# Reading a Nanobody Interface: Charge and Grease on One Protein Face

How does one small binding surface satisfy a target face that is strongly acidic at one end and greasy at the other? Acidic side chains call for positive partners, while valines, alanines and prolines call for nonpolar ones, and a side chain that suits one region may be wasted on the other. The target is an SRPBCC domain-containing protein from unclassified Rhodococcus, and the binder is a nanobody, a single antibody domain that makes most of its contacts through three loops, CDR1 to CDR3.

Target sequence: MTEKSFRYQIAVADLFSLLISEDAAGQWMGAVVELEPEAGGVVVVAAPGWPVVSGHVESIRQPDSVTFVWRAPDWPGPLRTVITLEPEADGARLRLTETGYGTDDDLLRRRDYLWSHWLVRLAATGAQYRPGGGAGRKYRK

Starting binder, the first reference: DVQLQESGGGLVQAGGSLRLSCAASGSIRSFIMLGWWRQAPGKEREFVARIFKRTSTRLADSVKGRFTISIDSAENTLALQMNRLKPEDTAVYYCFAVDDYLYWGQGTQVTVSS

This is the structural model for those sequences.
Amino acid sequence: MTEKSFRYQIAVADLFSLLISEDAAGQWMGAVVELEPEAGGVVVVAAPGWPVVSGHVESIRQPDSVTFVWRAPDWPGPLRTVITLEPEADGARLRLTETGYGTDDDLLRRRDYLWSHWLVRLAATGAQYRPGGGAGRKYRK
Amino acid sequence: DVQLQESGGGLVQAGGSLRLSCAASGSIRSFIMLGWWRQAPGKEREFVARIFKRTSTRLADSVKGRFTISIDSAENTLALQMNRLKPEDTAVYYCFAVDDYLYWGQGTQVTVSS
């Protein structure tokens, strides 16, 4: 299985928005993404140089958990990817597990590398997404 | 085996309009997703618009209300109508199509002068 633990200086809710936003996911995955962020919602990830990954959101709990079940043509079976977020002092910790490789060690190594690459890019995408964007006066005193 | 060819790019003044077309070598109806990316010099590719399962459309926030994506089944083409163009829309525009794989064309240059 693949396991990742990354710390981000991004609040849990904002980090979760990056995970479930088609626009943000397109940036940190470097892909065309279709994502309906609800249980049973469609997910498609079409990244250059890779077979298309497609499936669905198995479960989602705003703001801290999402699970995908998805497949590509060259995989021996579907993979299950669990992402959870926990608050930490100045941000959040992301934990990822991906299972379903069976004995396909080449797929495991490829997915392990890809997730490391994507999770690094997630940090860069989050730095471009400023908390409260048009950080206006949501609250007036 | 899938080939995509963009056309309709060019130079236009701010506030003007352009219509991009994308011709596909296979049936355009066979793709689960069709759309447009763009890339400005020194920037990463940016999503512009897509049609999913031929009926569900989505546009990037930066072009929403100005751009329209459509399929012309009779001509077997994907189109992007771009209205009220801004200098920030200057980029190479790439058509893409998705089945089990992602395909994209060579791109067409759009330049918007102030």

Residues are numbered sequentially along each chain. On the target, Glu22, Asp23, Glu34 and Glu36 supply the acid; Val32, Val42, Val44 and Ala46 form a nonpolar strand surface; and loops add Pro48, Trp50, Pro51, Val52 and Pro73. In the starting model, binder Arg50 and Arg58 (CDR2) pair with the acids, while Met33 (CDR1), Phe52 (CDR2) and much of CDR3 cover the nonpolar part.

The structures are computed, and so are the outcomes: each effect comes from comparing a prediction model's scores for the interfaces, not from an experiment. Each trial is judged against the reference, the best design so far.

## 1. Positions 98 and 99

Q: Classify the effect on binding of changing valine 98 to isoleucine together with aspartate 99 to serine, both in CDR3: increased, decreased or unchanged?

A: Decreased, by a large margin, in the prediction; the reference stays. In the reference, binder Val98 rests against target Ala46 and Val52, while Asp99 has only slight contact with Val52. The variant gets no dependable placement, so its new contacts cannot be read. Isoleucine's extra bulk may crowd a snug spot, but the two changes are not separated.

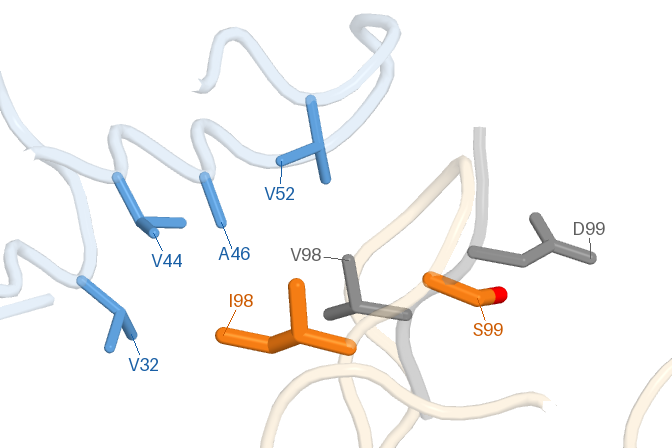
Valine 98 to isoleucine and aspartate 99 to serine, with old side chains gray, new ones orange and target residues Val32, Val44, Ala46 and Val52 blue. Only one of the repeated predictions is pictured each time, with dashes for its possible hydrogen bonds; some don't hold up in repeat predictions, and the text doesn't count them.

## 2. Positions 100 and 102

Q: Does changing aspartate 100 to glycine and leucine 102 to tyrosine, both in CDR3, improve binding to the target?

A: No, it is predicted to make binding much worse, and the reference is kept. Asp100 makes a backbone-to-backbone hydrogen bond with target Val52 and touches Pro73; Leu102 covers Ala46, Ala47 and Pro48. No reliable pose emerges for the variant. Glycine's flexibility or tyrosine's size could each be to blame, and this pair cannot say which.

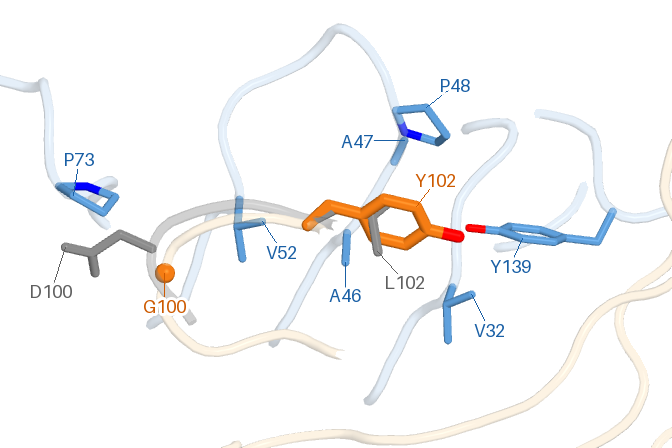
Leucine 102 to tyrosine and aspartate 100 to glycine, near target residues Val32, Ala46, Ala47, Pro48, Val52, Pro73 and Tyr139.

## 3. Positions 96 and 102

Q: Does changing phenylalanine 96 to tryptophan and leucine 102 to tyrosine undermine what the reference already does well?

A: Yes, the model expects a large loss, so the reference is unchanged. Phe96, in CDR3, lies against target Val32, and Leu102 against Ala46, Ala47 and Pro48. With both replaced, the model cannot place the binder with confidence. Both newcomers are larger, so crowding is a plausible cause, though not a demonstrated one.

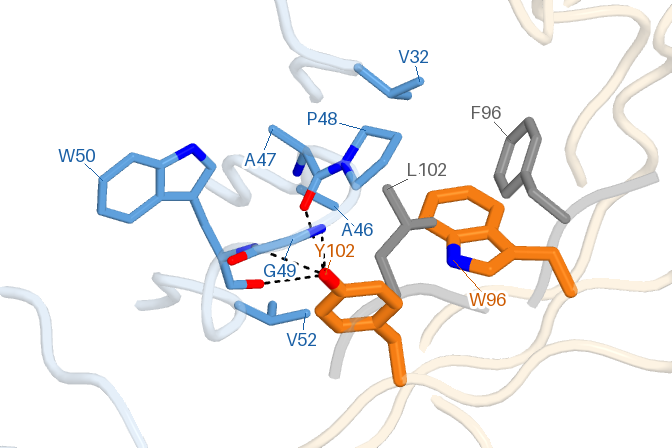
Leucine 102 to tyrosine and phenylalanine 96 to tryptophan, near target residues Val32, Ala46, Ala47, Pro48, Gly49, Trp50 and Val52.

## 4. Positions 58 and 99

Q: Should I prioritize changing arginine 58 to leucine and aspartate 99 to tyrosine when choosing which binders to make?

A: No, deprioritize it; binding is predicted to fall, and the reference stands. Arg58, in CDR2, forms salt bridges with target Glu22 and Asp23, whereas Leu58 only grazes Glu22. Residue 99 has slight contact with Val52 before and after. Elsewhere, binder Tyr101 gains contact with Trp50 and Asp100 loses Pro73. The lost charge pairing probably matters, since leucine cannot replace it.

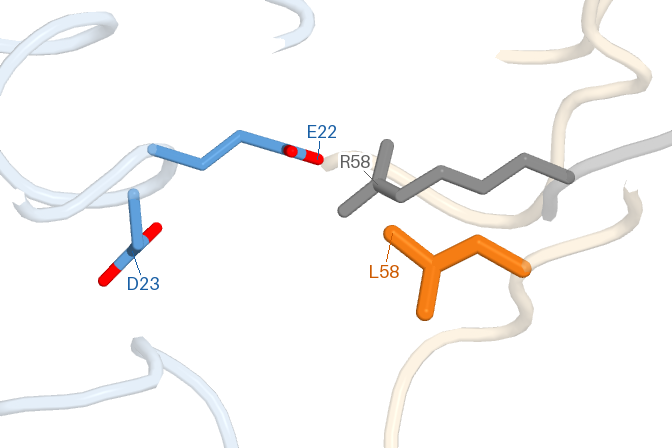
Arginine 58 to leucine, beside target residues Glu22 and Asp23.

## 5. Positions 50 and 58

Q: Classify the effect on binding of changing arginine 50 to leucine and arginine 58 to glutamine, both in CDR2: increased, decreased or unchanged?

A: Decreased, and heavily, according to the model; the reference is retained. Arg50 bridges target Glu22 and Glu34, and Arg58 bridges Glu22 and Asp23. The variant yields no trustworthy pose. Two positive charges vanish opposite an acidic patch, which likely leaves those acids without partners.

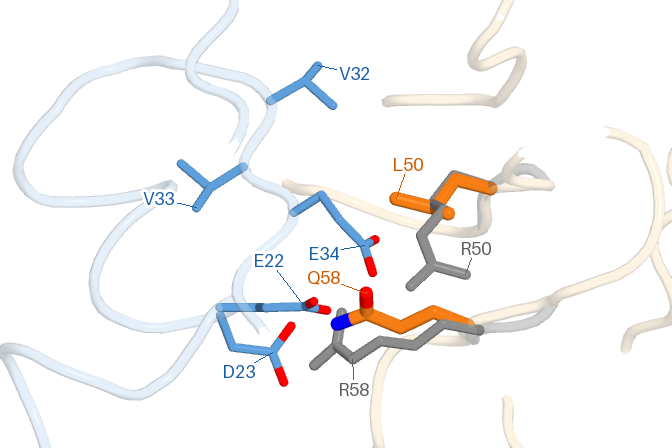
Arginine 58 to glutamine and arginine 50 to leucine, laid onto the earlier design's pose, near target residues Glu22, Asp23, Val32, Val33 and Glu34.

## 6. Positions 96 and 102 again

Q: Does changing phenylalanine 96 to tyrosine and leucine 102 to isoleucine improve binding to the target?

A: No, binding is predicted to become much worse, and the reference carries on. Phe96 sits on target Val32, and Leu102 on Ala46, Ala47 and Pro48. Although both swaps are modest, the model finds no convincing arrangement. Tyrosine brings a polar hydroxyl to a nonpolar contact, which may hurt, but isoleucine's different shape could contribute too.

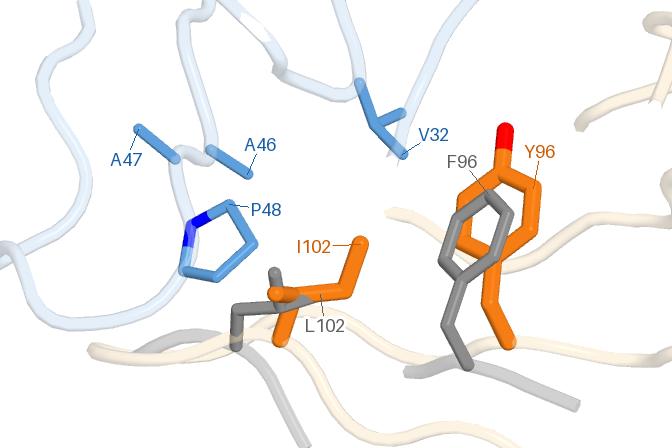
Leucine 102 to isoleucine and phenylalanine 96 to tyrosine, near target residues Val32, Ala46, Ala47 and Pro48.

## 7. Positions 52 and 100

Q: Does changing phenylalanine 52 to aspartate and aspartate 100 to leucine undermine what the reference already does well?

A: No, it builds on it: binding is predicted to improve, and this variant becomes the new reference. Phe52 covered target Glu34, Val42 and Val44; Asp52 touches Glu34 but puts like charge near Glu34 and Glu36. Leu100 keeps both the backbone hydrogen bond with Val52 and the contact with Pro73. The pose shifts, binder Arg54 gains a salt bridge with Glu34, and Met33 and Arg50 now touch Glu34 as well. That new pairing may offset the repulsion, but neither change can be credited alone.

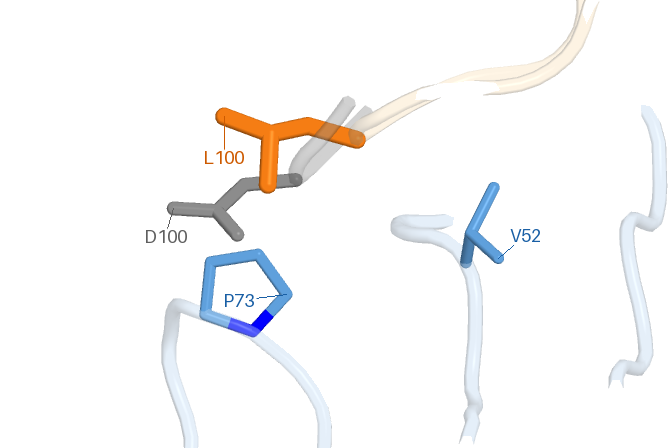
Aspartate 100 to leucine, beside target residues Val52 and Pro73.

## 8. Positions 99 and 101

Q: Should I prioritize changing aspartate 99 to isoleucine and tyrosine 101 to leucine when choosing which binders to make?

A: No, deprioritize it; a large fall in binding is predicted, and the reference does not move. In CDR3, Asp99 has little contact with target Val52, while Tyr101 lies against Pro51. The variant's placement is too uncertain to read. Leucine lacks the aromatic ring that met the proline, a possible reason for the loss.

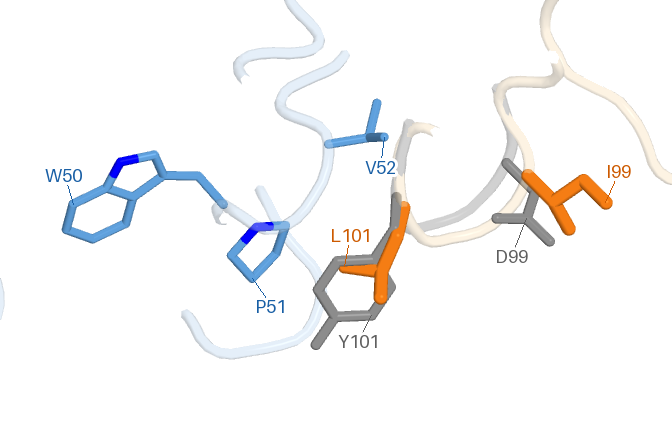
Tyrosine 101 to leucine and aspartate 99 to isoleucine, near target residues Trp50, Pro51 and Val52.

## 9. Positions 32 and 100

Q: Classify the effect on binding of changing isoleucine 32 to leucine and leucine 100 to asparagine: increased, decreased or unchanged?

A: Increased, the model predicts, and the variant is adopted as the reference. In CDR1, Ile32 leaned on target Val44, while Leu32 has only faint contact with Ser54. Asn100 preserves the backbone hydrogen bond with Val52 and the contact with Pro73. These contacts do not explain the gain.

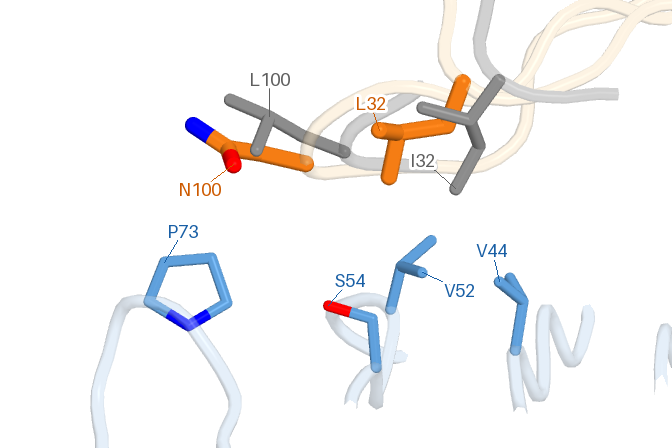
Leucine 100 to asparagine and isoleucine 32 to leucine, near target residues Val44, Val52, Ser54 and Pro73.

## 10. Positions 33 and 101

Q: Does changing methionine 33 to glutamine and tyrosine 101 to valine improve binding to the target?

A: No, it is expected to be much worse, so the reference holds. Met33, in CDR1, covers target Val32, Glu34 and Val44; Tyr101 covers Trp50 and Pro51. The model offers no firm pose for the variant. Polar glutamine suits the valines poorly, and valine is small and has no ring, so either change may contribute.

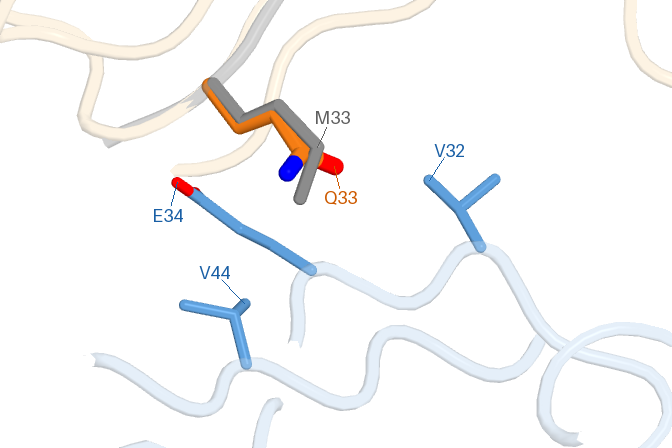
Methionine 33 to glutamine, laid onto the earlier design's pose, near target residues Val32, Glu34 and Val44.

## 11. Positions 31 and 100

Q: Does changing phenylalanine 31 to leucine and asparagine 100 to aspartate undermine what the reference already does well?

A: No, it builds on it; predicted binding improves, and this becomes the reference. Residue 31, in CDR1, has no steady target contact before or after. Asp100, the residue the starting design had here, keeps the backbone hydrogen bond with target Val52 but gives up Pro73. The pose shifts: binder Tyr101 gains Gly49, and Asp52 is no longer close to Glu36. Less repulsion there may help, but the contacts do not settle which change matters.

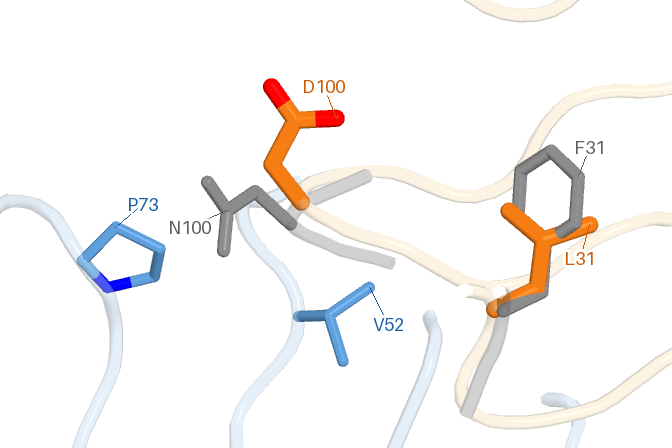
Asparagine 100 to aspartate and phenylalanine 31 to leucine, near target residues Val52 and Pro73.

## 12. Positions 32 and 58

Q: Should I prioritize changing leucine 32 to glutamate and arginine 58 to leucine when choosing which binders to make?

A: No, deprioritize it; binding is predicted to drop sharply, and the reference remains. Leu32 lightly touches target Val52 and Ser54, while Arg58 contacts and salt-bridges Glu22 and Asp23. No pose can be trusted for the variant. Together the changes remove a positive charge and add a negative one, a poor direction for an acidic site.

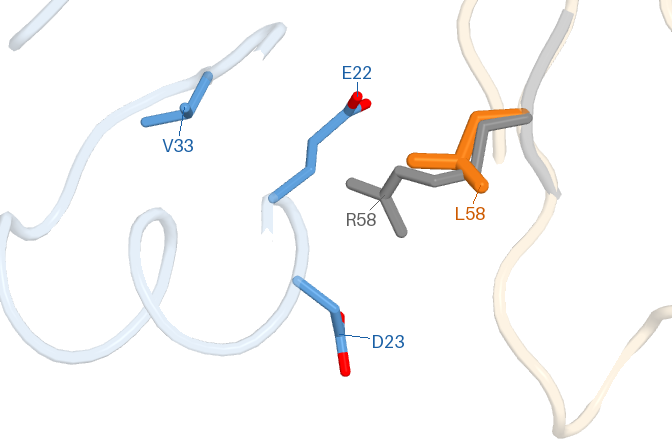
Arginine 58 to leucine, laid onto the earlier design's pose, near target residues Glu22, Asp23 and Val33.

## 13. Positions 32 and 58 again

Q: Classify the effect on binding of changing leucine 32 to valine and arginine 58 to tyrosine: increased, decreased or unchanged?

A: Decreased by a wide margin in the prediction, leaving the reference as it was. Leu32 contributes only light contact with target Val52 and Ser54; Arg58 pairs with Glu22 and Asp23. The variant has no well-defined pose. Tyrosine is polar but uncharged, so it cannot restore the salt bridges, a likely part of the loss.

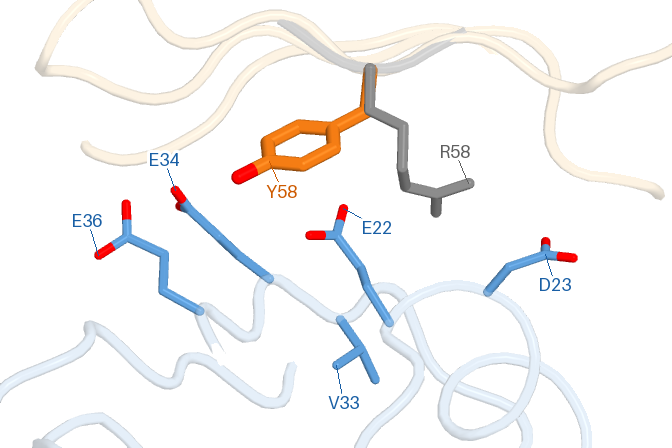
Arginine 58 to tyrosine, laid onto the earlier design's pose, near target residues Glu22, Asp23, Val33, Glu34 and Glu36.

## 14. Positions 101 and 102

Q: Does changing tyrosine 101 to alanine and leucine 102 to proline improve binding to the target?

A: No, the model makes it much worse, and the reference is kept. Tyr101 covers target Gly49, Trp50 and Pro51, and its neighbor Leu102 covers Val32, Ala46 and Pro48. The variant cannot be placed confidently. Alanine leaves little surface to cover the loop, and proline restricts the backbone; either could be responsible.

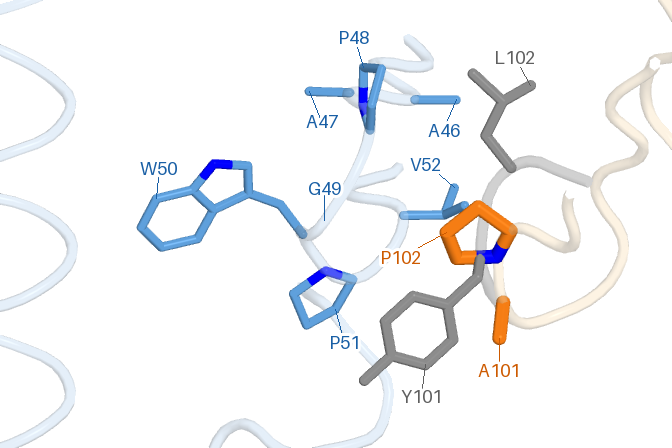
Leucine 102 to proline and tyrosine 101 to alanine, near target residues Ala46, Ala47, Pro48, Gly49, Trp50, Pro51 and Val52.

## 15. Positions 52 and 54

Q: Does changing aspartate 52 to glutamate and arginine 54 to glycine, both in CDR2, undermine what the reference already does well?

A: Yes, a large loss is predicted, and the reference persists. Asp52 touches target Glu34 despite their like charges, while Arg54 bridges Glu34 and Glu36. The variant's pose is unresolved. Glycine has no charge to offer those glutamates, which probably hurts, though the longer acid at 52 may also play a part.

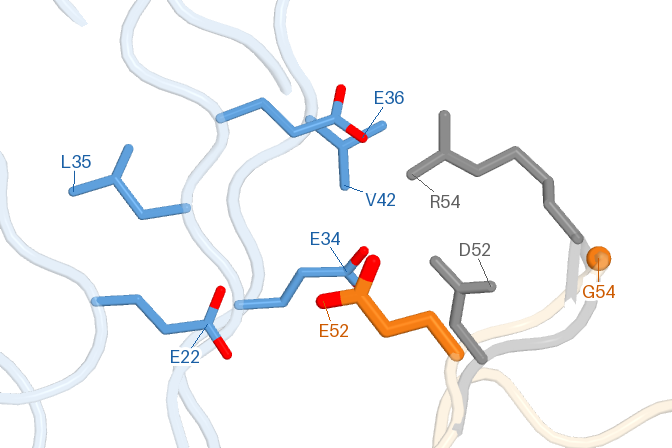
Arginine 54 to glycine and aspartate 52 to glutamate, laid onto the earlier design's pose, near target residues Glu22, Glu34, Leu35, Glu36 and Val42.

## 16. Positions 54 and 102

Q: Should I prioritize changing arginine 54 to asparagine and leucine 102 to arginine when choosing which binders to make?

A: No, deprioritize it; predicted binding falls steeply, and the reference is untouched. Arg54 bridges target Glu34 and Glu36, and Leu102 lies on Val32, Ala46 and Pro48. The model reaches no secure pose. The pair takes positive charge from the acids and sets it among nonpolar residues, a plausible mismatch at both places.

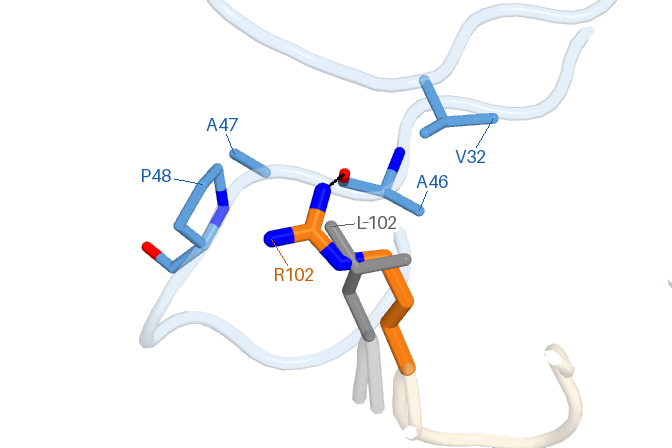
Leucine 102 to arginine, near target residues Val32, Ala46, Ala47 and Pro48.

## 17. Positions 33 and 58

Q: Classify the effect on binding of changing methionine 33 to phenylalanine and arginine 58 to isoleucine: increased, decreased or unchanged?

A: Decreased, with a large predicted drop; the reference survives. Met33 covers target Val32, Glu34 and Val44, and Arg58 bridges Glu22 and Asp23. No clear pose results. Isoleucine cannot pair with the acids, a likely cost, while the effect of phenylalanine at 33 remains unisolated.

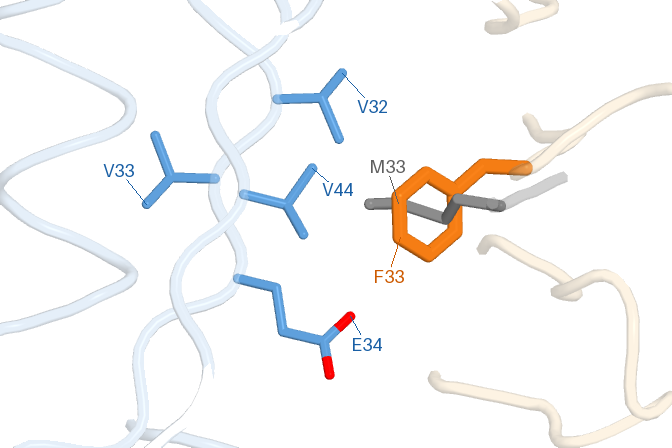
Methionine 33 to phenylalanine, near target residues Val32, Val33, Glu34 and Val44.

## 18. Positions 50 and 101

Q: Does changing arginine 50 to tyrosine and tyrosine 101 to phenylalanine improve binding to the target?

A: No, binding is predicted to be much worse, so the reference is not replaced. Here the new contacts are visible. Tyr50 makes a hydrogen bond to target Glu22 and touches Glu34, but Arg50's salt bridges to both are gone. Phe101 keeps Trp50 and Pro51 yet loses Gly49. The pose shifts, Asp52 again nears Glu36, and binder Trp104 loses Pro48. Losing the positive charge probably weighs on the result.

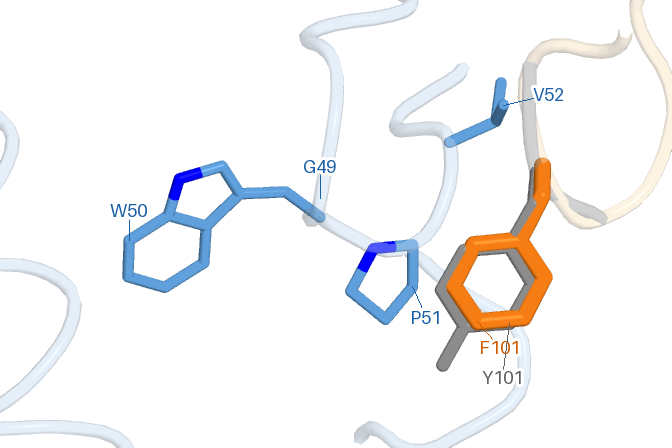
Tyrosine 101 to phenylalanine, near target residues Gly49, Trp50, Pro51 and Val52.

## What this target wants from a binder

The best design overall is the variant from trial 11, predicted to be far better than the start. It differs from the start by leucine at 31 and 32 and aspartate at 52.

Final binder: DVQLQESGGGLVQAGGSLRLSCAASGSIRSLLMLGWWRQAPGKEREFVARIDKRTSTRLADSVKGRFTISIDSAENTLALQMNRLKPEDTAVYYCFAVDDYLYWGQGTQVTVSS

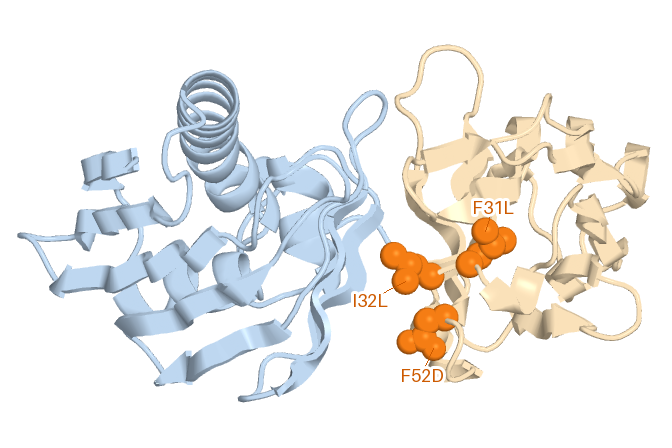
The whole final complex, target pale blue and binder pale orange, with side chains that differ from the start as orange spheres.

The predictions favor positive charge facing the acidic patch. Arg58 serves Glu22 and Asp23, Arg50 serves Glu22 and Glu34, and Arg54 serves Glu34 and Glu36. Every uncharged replacement tried at these positions came with a predicted loss, though always alongside a second change.

They also favor keeping the nonpolar contacts: Met33 and Phe96 on the strand valines, Val98 on Ala46 and Val52, and Leu102 on Val32, Ala46 and Pro48. At 102, tyrosine, isoleucine, proline and arginine all appeared in losing pairs, so leucine looks hard to replace. Tyr101 suits the Gly49 to Pro51 loop; leucine, valine, alanine and phenylalanine there also came with losses, again never alone.

Position 100 is more tolerant: leucine, asparagine and aspartate all keep the backbone hydrogen bond to Val52 in improved designs, while glycine appeared only in a losing pair. Aspartate at 52 remains a puzzle, because it sits near like charge in the best design; its benefit may depend on Arg54 and the shifted pose.

What to avoid, on this evidence, is stripping arginines from the acidic side, placing charge where Leu102 sits, or assuming that a similar-looking side chain will fit. Changing one position at a time would show which of these lessons stands alone.